A nanobody against a DUF2007 domain protein

The starting design is a 124-residue nanobody (VHH) set against a DUF2007 domain-containing protein from a candidate division KSB1 bacterium. Every structure and every change in binding here comes from computation, not experiment.

Target sequence: MRQKQVVVGKFDNAFEAEIAKGHLAAAGIDASILKDDGGGMFPSLQQTAGVQLVVAETQEKEARAILQEKSILT

Starting nanobody sequence: QVQLVESGGGSVQAGGSLRLSCAASGSISSLSAMAWFRQAPGKGREGVAVIQVRTSYRDAVKGRFTISQDNAKNTLYLQMNSLKPEDTAMYYCAADRSIFFGSLWERSGYYDYWGQGTQVTVSS

The predicted pose of the binder on its target:
């Protein structure tokens, strides 16, 4: 069965999201980056520059704790 | 689901103070960010203050406004001191499950939960 995914972090750019993804991977958490690529499918989101980092719901609490620690340091 | 309800708005003379409250209910333990936004007529909705791990403020209110939360995270406050006519706006409570990095907390489009707003009017 496919696990439900939840957004744990939102970033200004993909570079910051990749750094955060790397921190989660080092802790054994598999995360994916979702970007608004501006392909025209979502006109109401065209002017949004956000990047989202998602994890399985079962790993949400641990991922959030790691990201909260990293948000303080950066 | 999360429900947010603002209160404490009203009219005040410049130099005065108001305290806004936002009652949160539902699945509130899953929230990471809680924020106040404001919108003056004809303008976009702008972030005023946020609390996640730390607090952050829009420059125009720094030193005058204080965001705080009770221990159970079920009430968010905005203490507004030294109010100016420029602070006149509809004030909204917002919340999100995710953690914001950089300046994204200021952008209304990234919050999933919103209250209905409470009006603050500051007369000169």
């Amino acid at each position: 069965m496919r696990q439900k995914q939840v957004v744990v972090g939102k970033f200004d750019n993909a570079f910051e999201a990749e750094i955060a993804k790397g921190h989660l991977a080092a802790a054994g958490i598999d995360a994916s980056i979702l970007k608004d690529d501006g392909g025209g499918m979502f006109p109401s989101l065209q002017q949004t520059a956000g990047v989202q980092l998602v994890v399985a719901e079962t790993q949400e609490k641990e991922a959030r704790a790691i990201l909260q620690e990293k948000s303080i340091l950066t | 689901q999360v429900q947010l309800v603002e209160s404490g708005g009203g009219s005040v003379q410049a130099g005065g103070s108001l305290r806004l409250s936002c009652a949160a209910s539902g699945s509130i333990s899953s929230l990471s960010a809680m924020a106040w936004f404001r919108q003056a007529p004809g303008k976009g909705r702008e972030g005023v203050a946020v609390i996640q791990v730390r607090t952050s403020y829009r420059d125009a209110v720094k030193g005058r406004f204080t965001i705080s939360q009770d221990n159970a995270k079920n009430t968010l406050y905005l203490q507004m001191n030294s109010l100016k006519p420029e602070d006149t706006a509809m004030y909204y409570c917002a919340a999100d499950r995710s953690i914001f990095f950089g300046s994204l907390w200021e952008r209304s489009g990234y919050y999933d939960y919103w209250g209905q707003g409470t009006q603050v009017t500051v007369s000169s």

Residues are numbered sequentially along each chain, not by an antibody scheme. The binder's CDR3 lies along the target strand running from V7 to F11. Binder I99 and F101 pair their backbones with that strand, while their side chains reach the target helix carrying R64, L67 and Q68. Binder D96 and R97 form salt bridges with target K10 and E60, respectively, and S30 in CDR1 and V53 in CDR2 also meet the helix. Each variant is compared with the baseline, the best design up to that point.

Variant 1. True or false: S98D+S103N is predicted to cost the binder some of its binding. Result: True, predicted binding is lost, and the baseline stands. In CDR3, binder S98 lies against target V7, V8, G9 and K10, and S103 hydrogen-bonds to the target's D12. The variant has no reliable pose, so its contacts are unknown. Pressing a charged aspartate against a strand may be costly, but the two mutations cannot be judged separately.

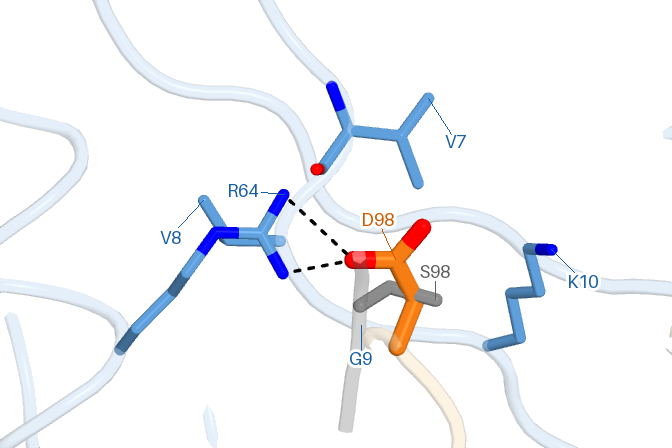
S98D beside target V7 to K10 and R64, with the old side chain gray, the new one orange and target residues blue. These views use one predicted model apiece and draw its polar contacts as dashes; a bond that most other predictions lack is treated as absent in the text.

Variant 2. Does I99Y+S103N reduce how well the binder is expected to hold the target? Result: Yes, the predicted hold is reduced, and neither mutation is kept. Binder I99 pairs with the backbone of target V8 and K10 and rests against R64, L67 and Q68. The variant cannot be placed with confidence. Tyrosine may be too bulky for the space between strand and helix, although S103N, common to both variants so far, could also be responsible.

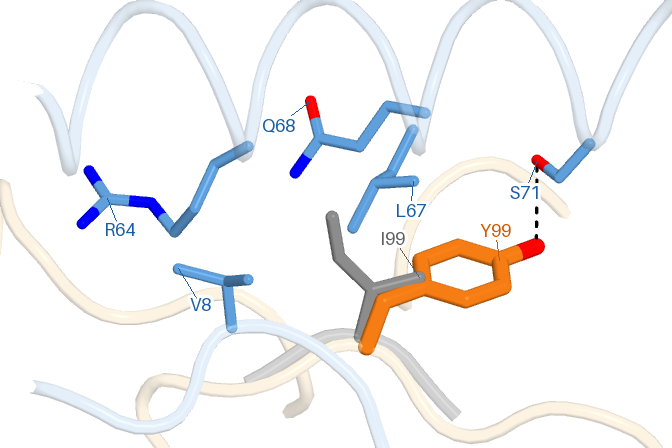
I99Y with target V8, R64, L67, Q68 and S71.

Variant 3. Is R97K a predicted gain-of-affinity mutation? Result: No, computed affinity is about the same, and R97 stays. This CDR3 arginine forms a salt bridge with target E60 and a backbone hydrogen bond with R64, but it also sits close to R64's positive charge. Lysine only grazes R64. Losing an attraction and a repulsion together may leave little net change.

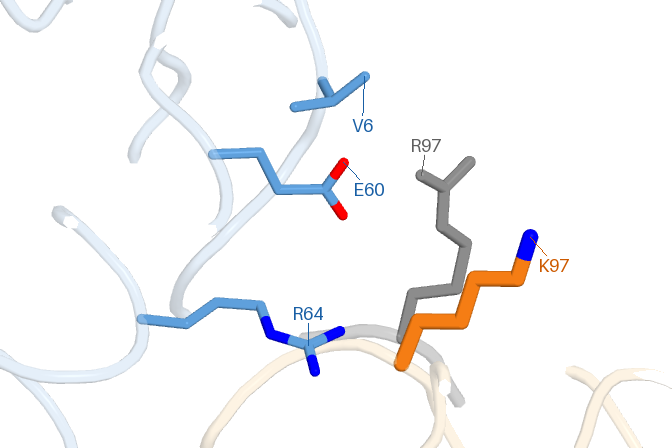
R97K with target V6, E60 and R64.

Variant 4. True or false: S98A would cost the binder some of its predicted binding. Result: False; it gains a great deal of predicted binding and becomes the baseline. Binder A98 touches the same target residues as serine did, V7 through K10, so the contacts alone do not explain the gain. A plausible reason is that serine's hydroxyl is shielded from water without a hydrogen-bond partner on the target, a penalty that alanine's methyl group avoids.

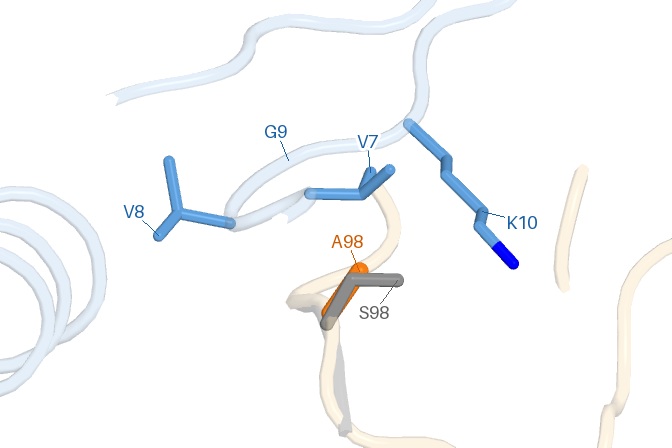
S98A against target V7, V8, G9 and K10.

Variant 5. Does I99V+L104F loosen the binder's modelled hold on the target? Result: No, the predicted hold becomes much firmer, and both mutations join S98A in the baseline. Binder V99 keeps isoleucine's strand pairing and helix contacts with one carbon fewer. Further along CDR3, F104 covers target D12 and G50 as well as the K10 and F11 that leucine touched, though a backbone hydrogen bond to D12 drops out and binder Y110 leaves G50. Binder R107 gains a salt bridge with D12, and binder S32 trades a hydrogen bond with R64 for one with Q68 while packing against R64. The broader ring may fill its surface better, but the credit belongs to the pair.

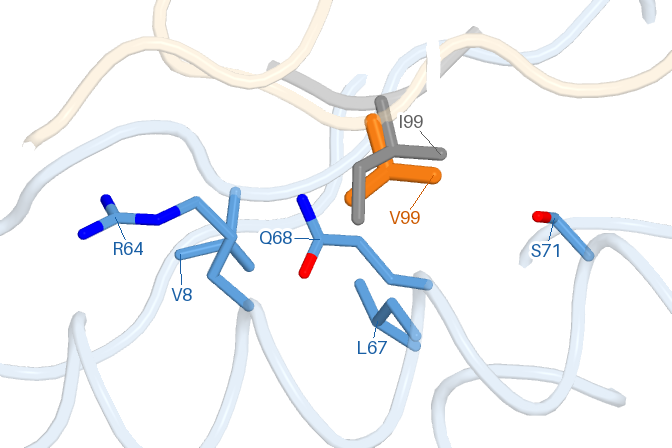
I99V with target V8, R64, L67, Q68 and S71.

Variant 6. Is F100Q expected to raise affinity? Result: No, it sharply reduces predicted affinity and is dropped. Both side chains at this CDR3 position lie against target K10. Binder F104 picks up a backbone hydrogen bond to D12, while V99 loses touch with R64. An aromatic ring can cover lysine's hydrocarbon chain and attract its positive charge, so the flexible, polar glutamine probably makes a poorer version of the same contact.

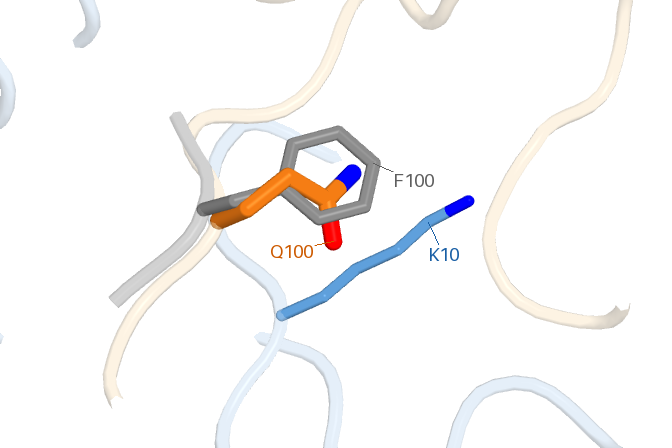
F100Q beside target K10.

Variant 7. True or false: F101V is computed to weaken binding. Result: True, much predicted binding is lost, and F101 stays. This binder residue pairs with the backbone of target K10 and sets its ring against F11, L67 and S71, linking the strand to the helix. With valine, no dependable pose emerges. Valine is also hydrophobic but probably too short to span that space.

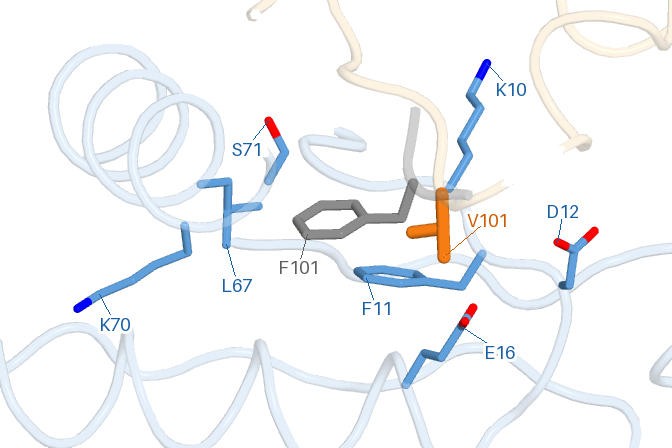
F101V laid onto the earlier design's pose, with target K10, F11, L67 and S71 among the residues drawn.

Variant 8. Does A98V reduce the binder's predicted grip? Result: Yes, the predicted grip is greatly reduced, and A98 stays. Binder V98 still touches target V7, V8 and K10 but no longer G9. Binder D96 loses its salt bridge with K10, and S32 and V99 stop packing against R64, while Y110 newly packs against K10. Valine's two extra methyl groups seem to wedge the loop away from the strand. Taken with S98A, this suggests a site that favors a nonpolar side chain only if it is very small.

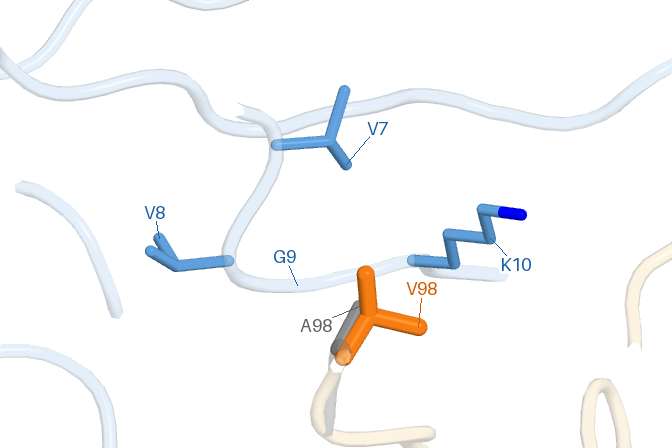
A98V against target V7, V8, G9 and K10.

Variant 9. Is D96L a gain-of-affinity mutation in the model? Result: No, predicted affinity falls steeply, and the baseline is unchanged. Binder D96, near the start of CDR3, forms a salt bridge with target K10. Leucine is similar in shape but has no charge to offer, and the variant's pose is uncertain. The charge pair probably matters, though aspartate may also help shape the loop.

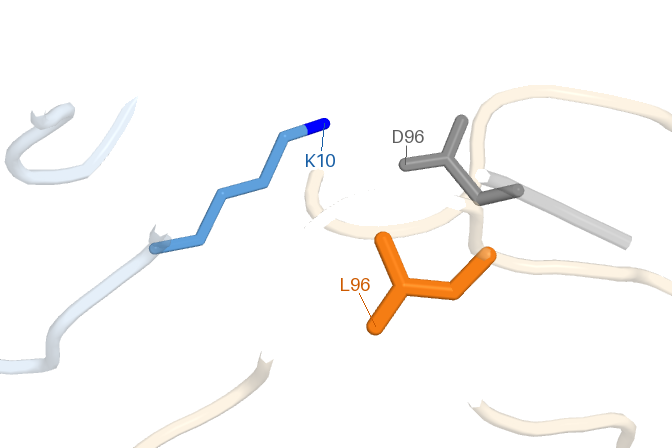
D96L beside target K10.

Variant 10. True or false: S32D would cost the binder some of its computed binding. Result: True, the predicted loss is large, and S32 stays. This CDR1 serine rests against target R64 and hydrogen-bonds to Q68. Aspartate might seem a natural partner for arginine, yet no salt bridge forms. It keeps the hydrogen bond and packs against Q68 instead, and binder V99 also loses R64. The larger, charged group may disturb the fit against the helix without earning anything back.

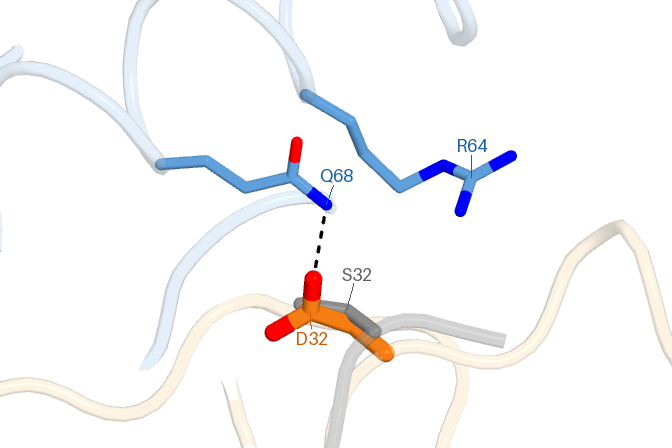
S32D with target R64 and Q68.

Variant 11. Does S30G lessen the binder's expected hold? Result: No, the predicted hold is essentially unaffected, and the baseline keeps S30. This CDR1 position meets target R64 through a backbone hydrogen bond, which glycine retains, so the side chain appears dispensable. A new hydrogen bond from binder R54 to the backbone of target I72 brings no evident benefit.

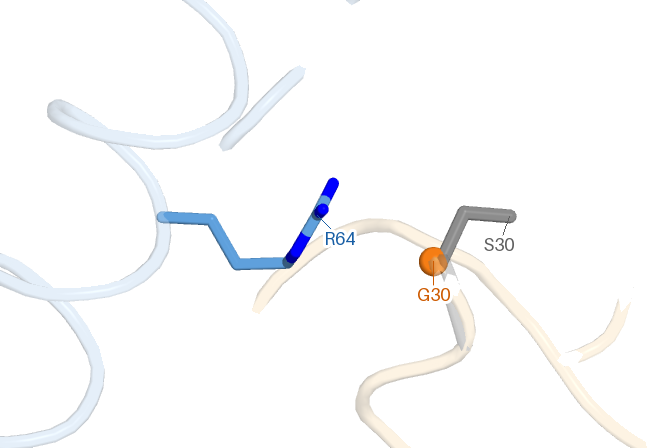
S30G beside target R64.

Variant 12. Is S32H+R107Y predicted to improve affinity? Result: No, it greatly reduces predicted affinity and is set aside. In the baseline, binder S32 fits against target R64 and Q68, while R107 in CDR3 forms a salt bridge with D12 and a hydrogen bond to the backbone of T48. The variant yields no trustworthy pose. Histidine may crowd the helix, and tyrosine cannot replace arginine's charge; either or both could account for the loss.

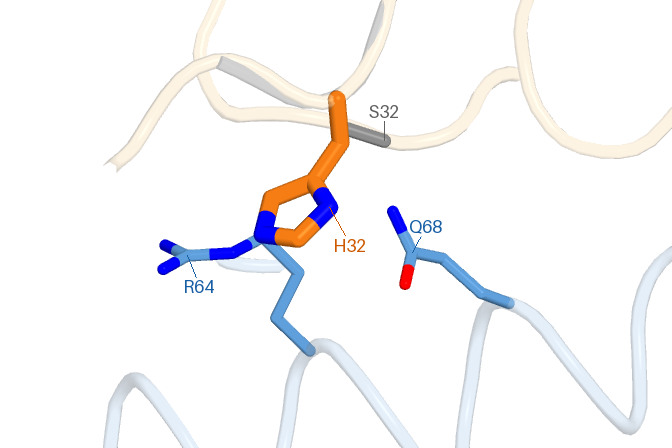
S32H laid onto the earlier design's pose, with target R64 and Q68.

Variant 13. True or false: V99G+F101A is modelled to give up some binding. Result: True, predicted binding falls a long way, and neither mutation is kept. Binder V99 and F101 pair with the target strand and together cover F11, R64, L67, Q68 and S71. Glycine and alanine could still make backbone hydrogen bonds in principle, but the variant cannot be positioned reliably. The pairing probably needs hydrophobic side chains to support it, and glycine may also loosen the loop.

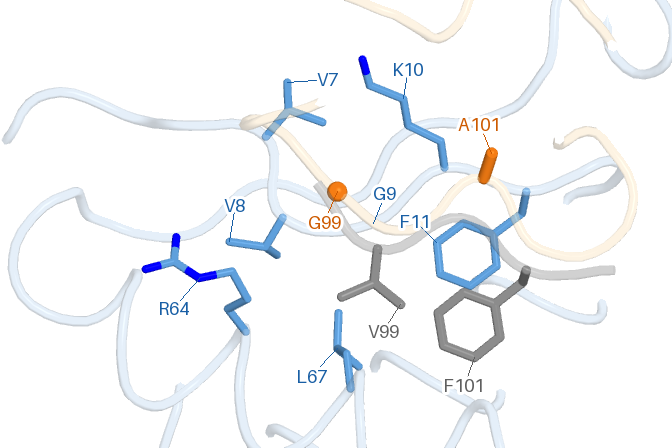
V99G+F101A laid onto the earlier design's pose, with target V7 to F11, R64 and L67.

Variant 14. Does R54G+F104Y reduce how well the binder holds on in the model? Result: No, the predicted hold is about the same, and the baseline stands. Binder R54 in CDR2 only brushes target S71 and I72, and glycine only brushes L73. Binder Y104 keeps phenylalanine's packing and adds hydrogen bonds to target D36 and, through the backbone, D12. Binder Q52, S56 and F100 gain hydrogen bonds to the target's tail, S71 to T74, while S32 stops packing against R64 and V53 against I72. Exposed hydrogen bonds often add little because they replace bonds to water, though the two mutations might also offset each other.

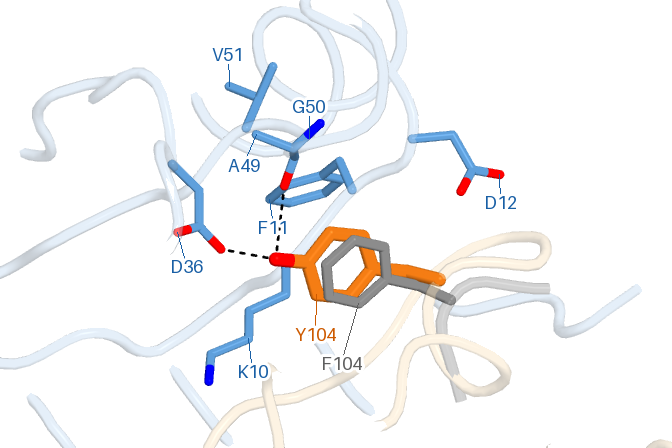
F104Y with target K10, F11, D12, D36 and G50 among the residues drawn.

Variant 15. Is S56Y a computed gain-of-affinity mutation? Result: Yes, predicted affinity improves, and S56Y joins the baseline. Serine at this CDR2 position has no consistent contact with the target, whereas tyrosine lies against L73 and T74. Binder Q52, R54 and F100 gain hydrogen bonds with target S71, and V53 gives up I72. Since similar hydrogen bonds came without a gain in the previous variant, the ring's new packing is the likelier cause.

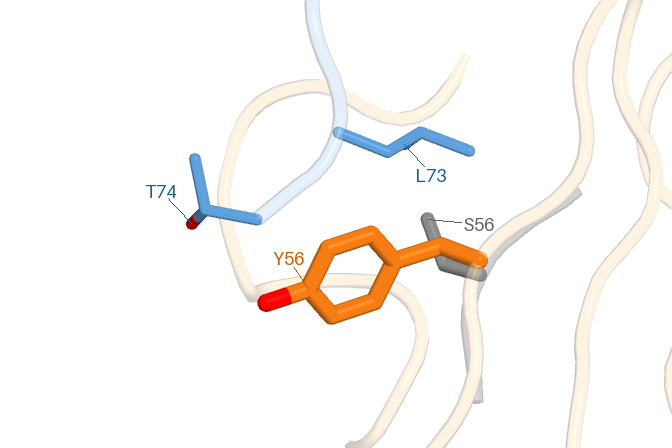
S56Y with target L73 and T74.

Variant 16. True or false: F101L would cost the binder some of its expected binding. Result: True, the predicted loss is large, and F101 stays. Binder L101 still touches target F11 and L67, but it meets K70 instead of S71 and loses the backbone pairing with K10. Binder R97 loses its salt bridge with E60, and Y56 stops packing against T74. New hydrogen bonds from binder Y56 and S103 do not compensate. As valine also fares badly here, the site seems to need phenylalanine's size and flat shape.

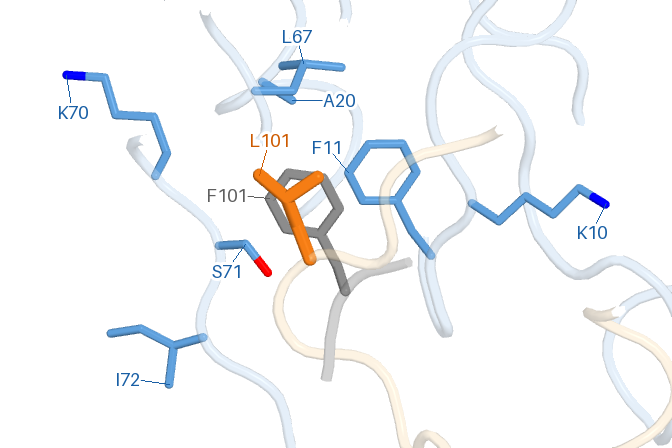
F101L with target K10, F11, L67, K70 and S71 among the residues drawn.

Variant 17. Does R97S weaken the binder's predicted hold? Result: No, the predicted hold is about the same, and the baseline keeps R97. Serine gives up the salt bridge with target E60 and the hydrogen bond with R64, which it scarcely reaches, but it also removes the positive charge beside R64. As with lysine, the effects may cancel, suggesting that this salt bridge adds little overall.

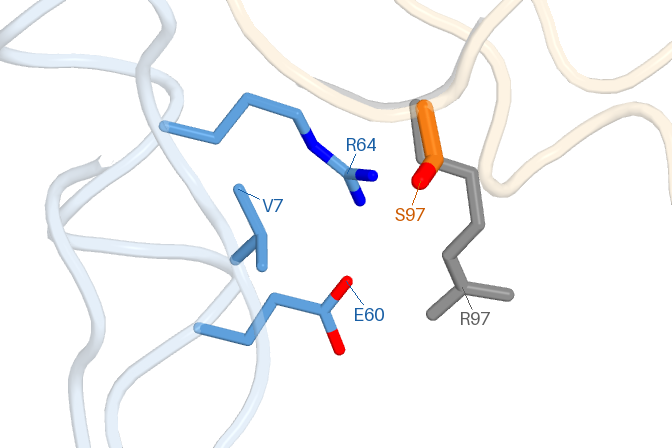
R97S with target V7, E60 and R64.

The best design overall is variant 15, which carries S56Y+S98A+I99V+L104F. It is predicted to bind far better than the start, and its interface is modelled with confidence.

Final nanobody sequence: QVQLVESGGGSVQAGGSLRLSCAASGSISSLSAMAWFRQAPGKGREGVAVIQVRTYYRDAVKGRFTISQDNAKNTLYLQMNSLKPEDTAMYYCAADRAVFFGSFWERSGYYDYWGQGTQVTVSS

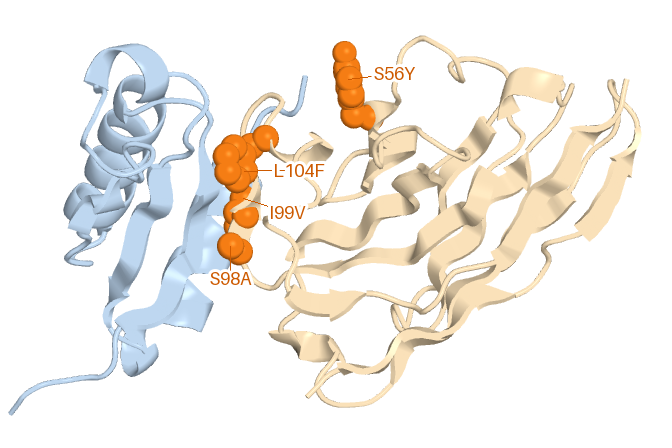
The whole final complex, with the target pale blue, the binder pale orange and the side chains that differ from the start as orange spheres.

What this target wants from a binder, according to the predictions, is a CDR3 that pairs with its strand at V8 and K10 and fills the space toward its helix. They favor tiny, nonpolar alanine at binder position 98 and phenylalanine at 101, against target F11 and L67. Valine at 99 and phenylalanine at 104 are favored as a pair. Target K10 is best served by an acidic side chain at binder 96 and an aromatic ring at 100. Small, neutral serine suits binder 32 beside the helix, and tyrosine at 56 extends the interface to target L73 and T74. Binder positions 30 and 97 appear tolerant of the changes tried.

The predictions argue against extra bulk at 98, a smaller side chain at 101, aspartate at 32, and removing the charge at 96 or the ring at 100. They also give little reason to chase additional hydrogen bonds unless close packing is preserved.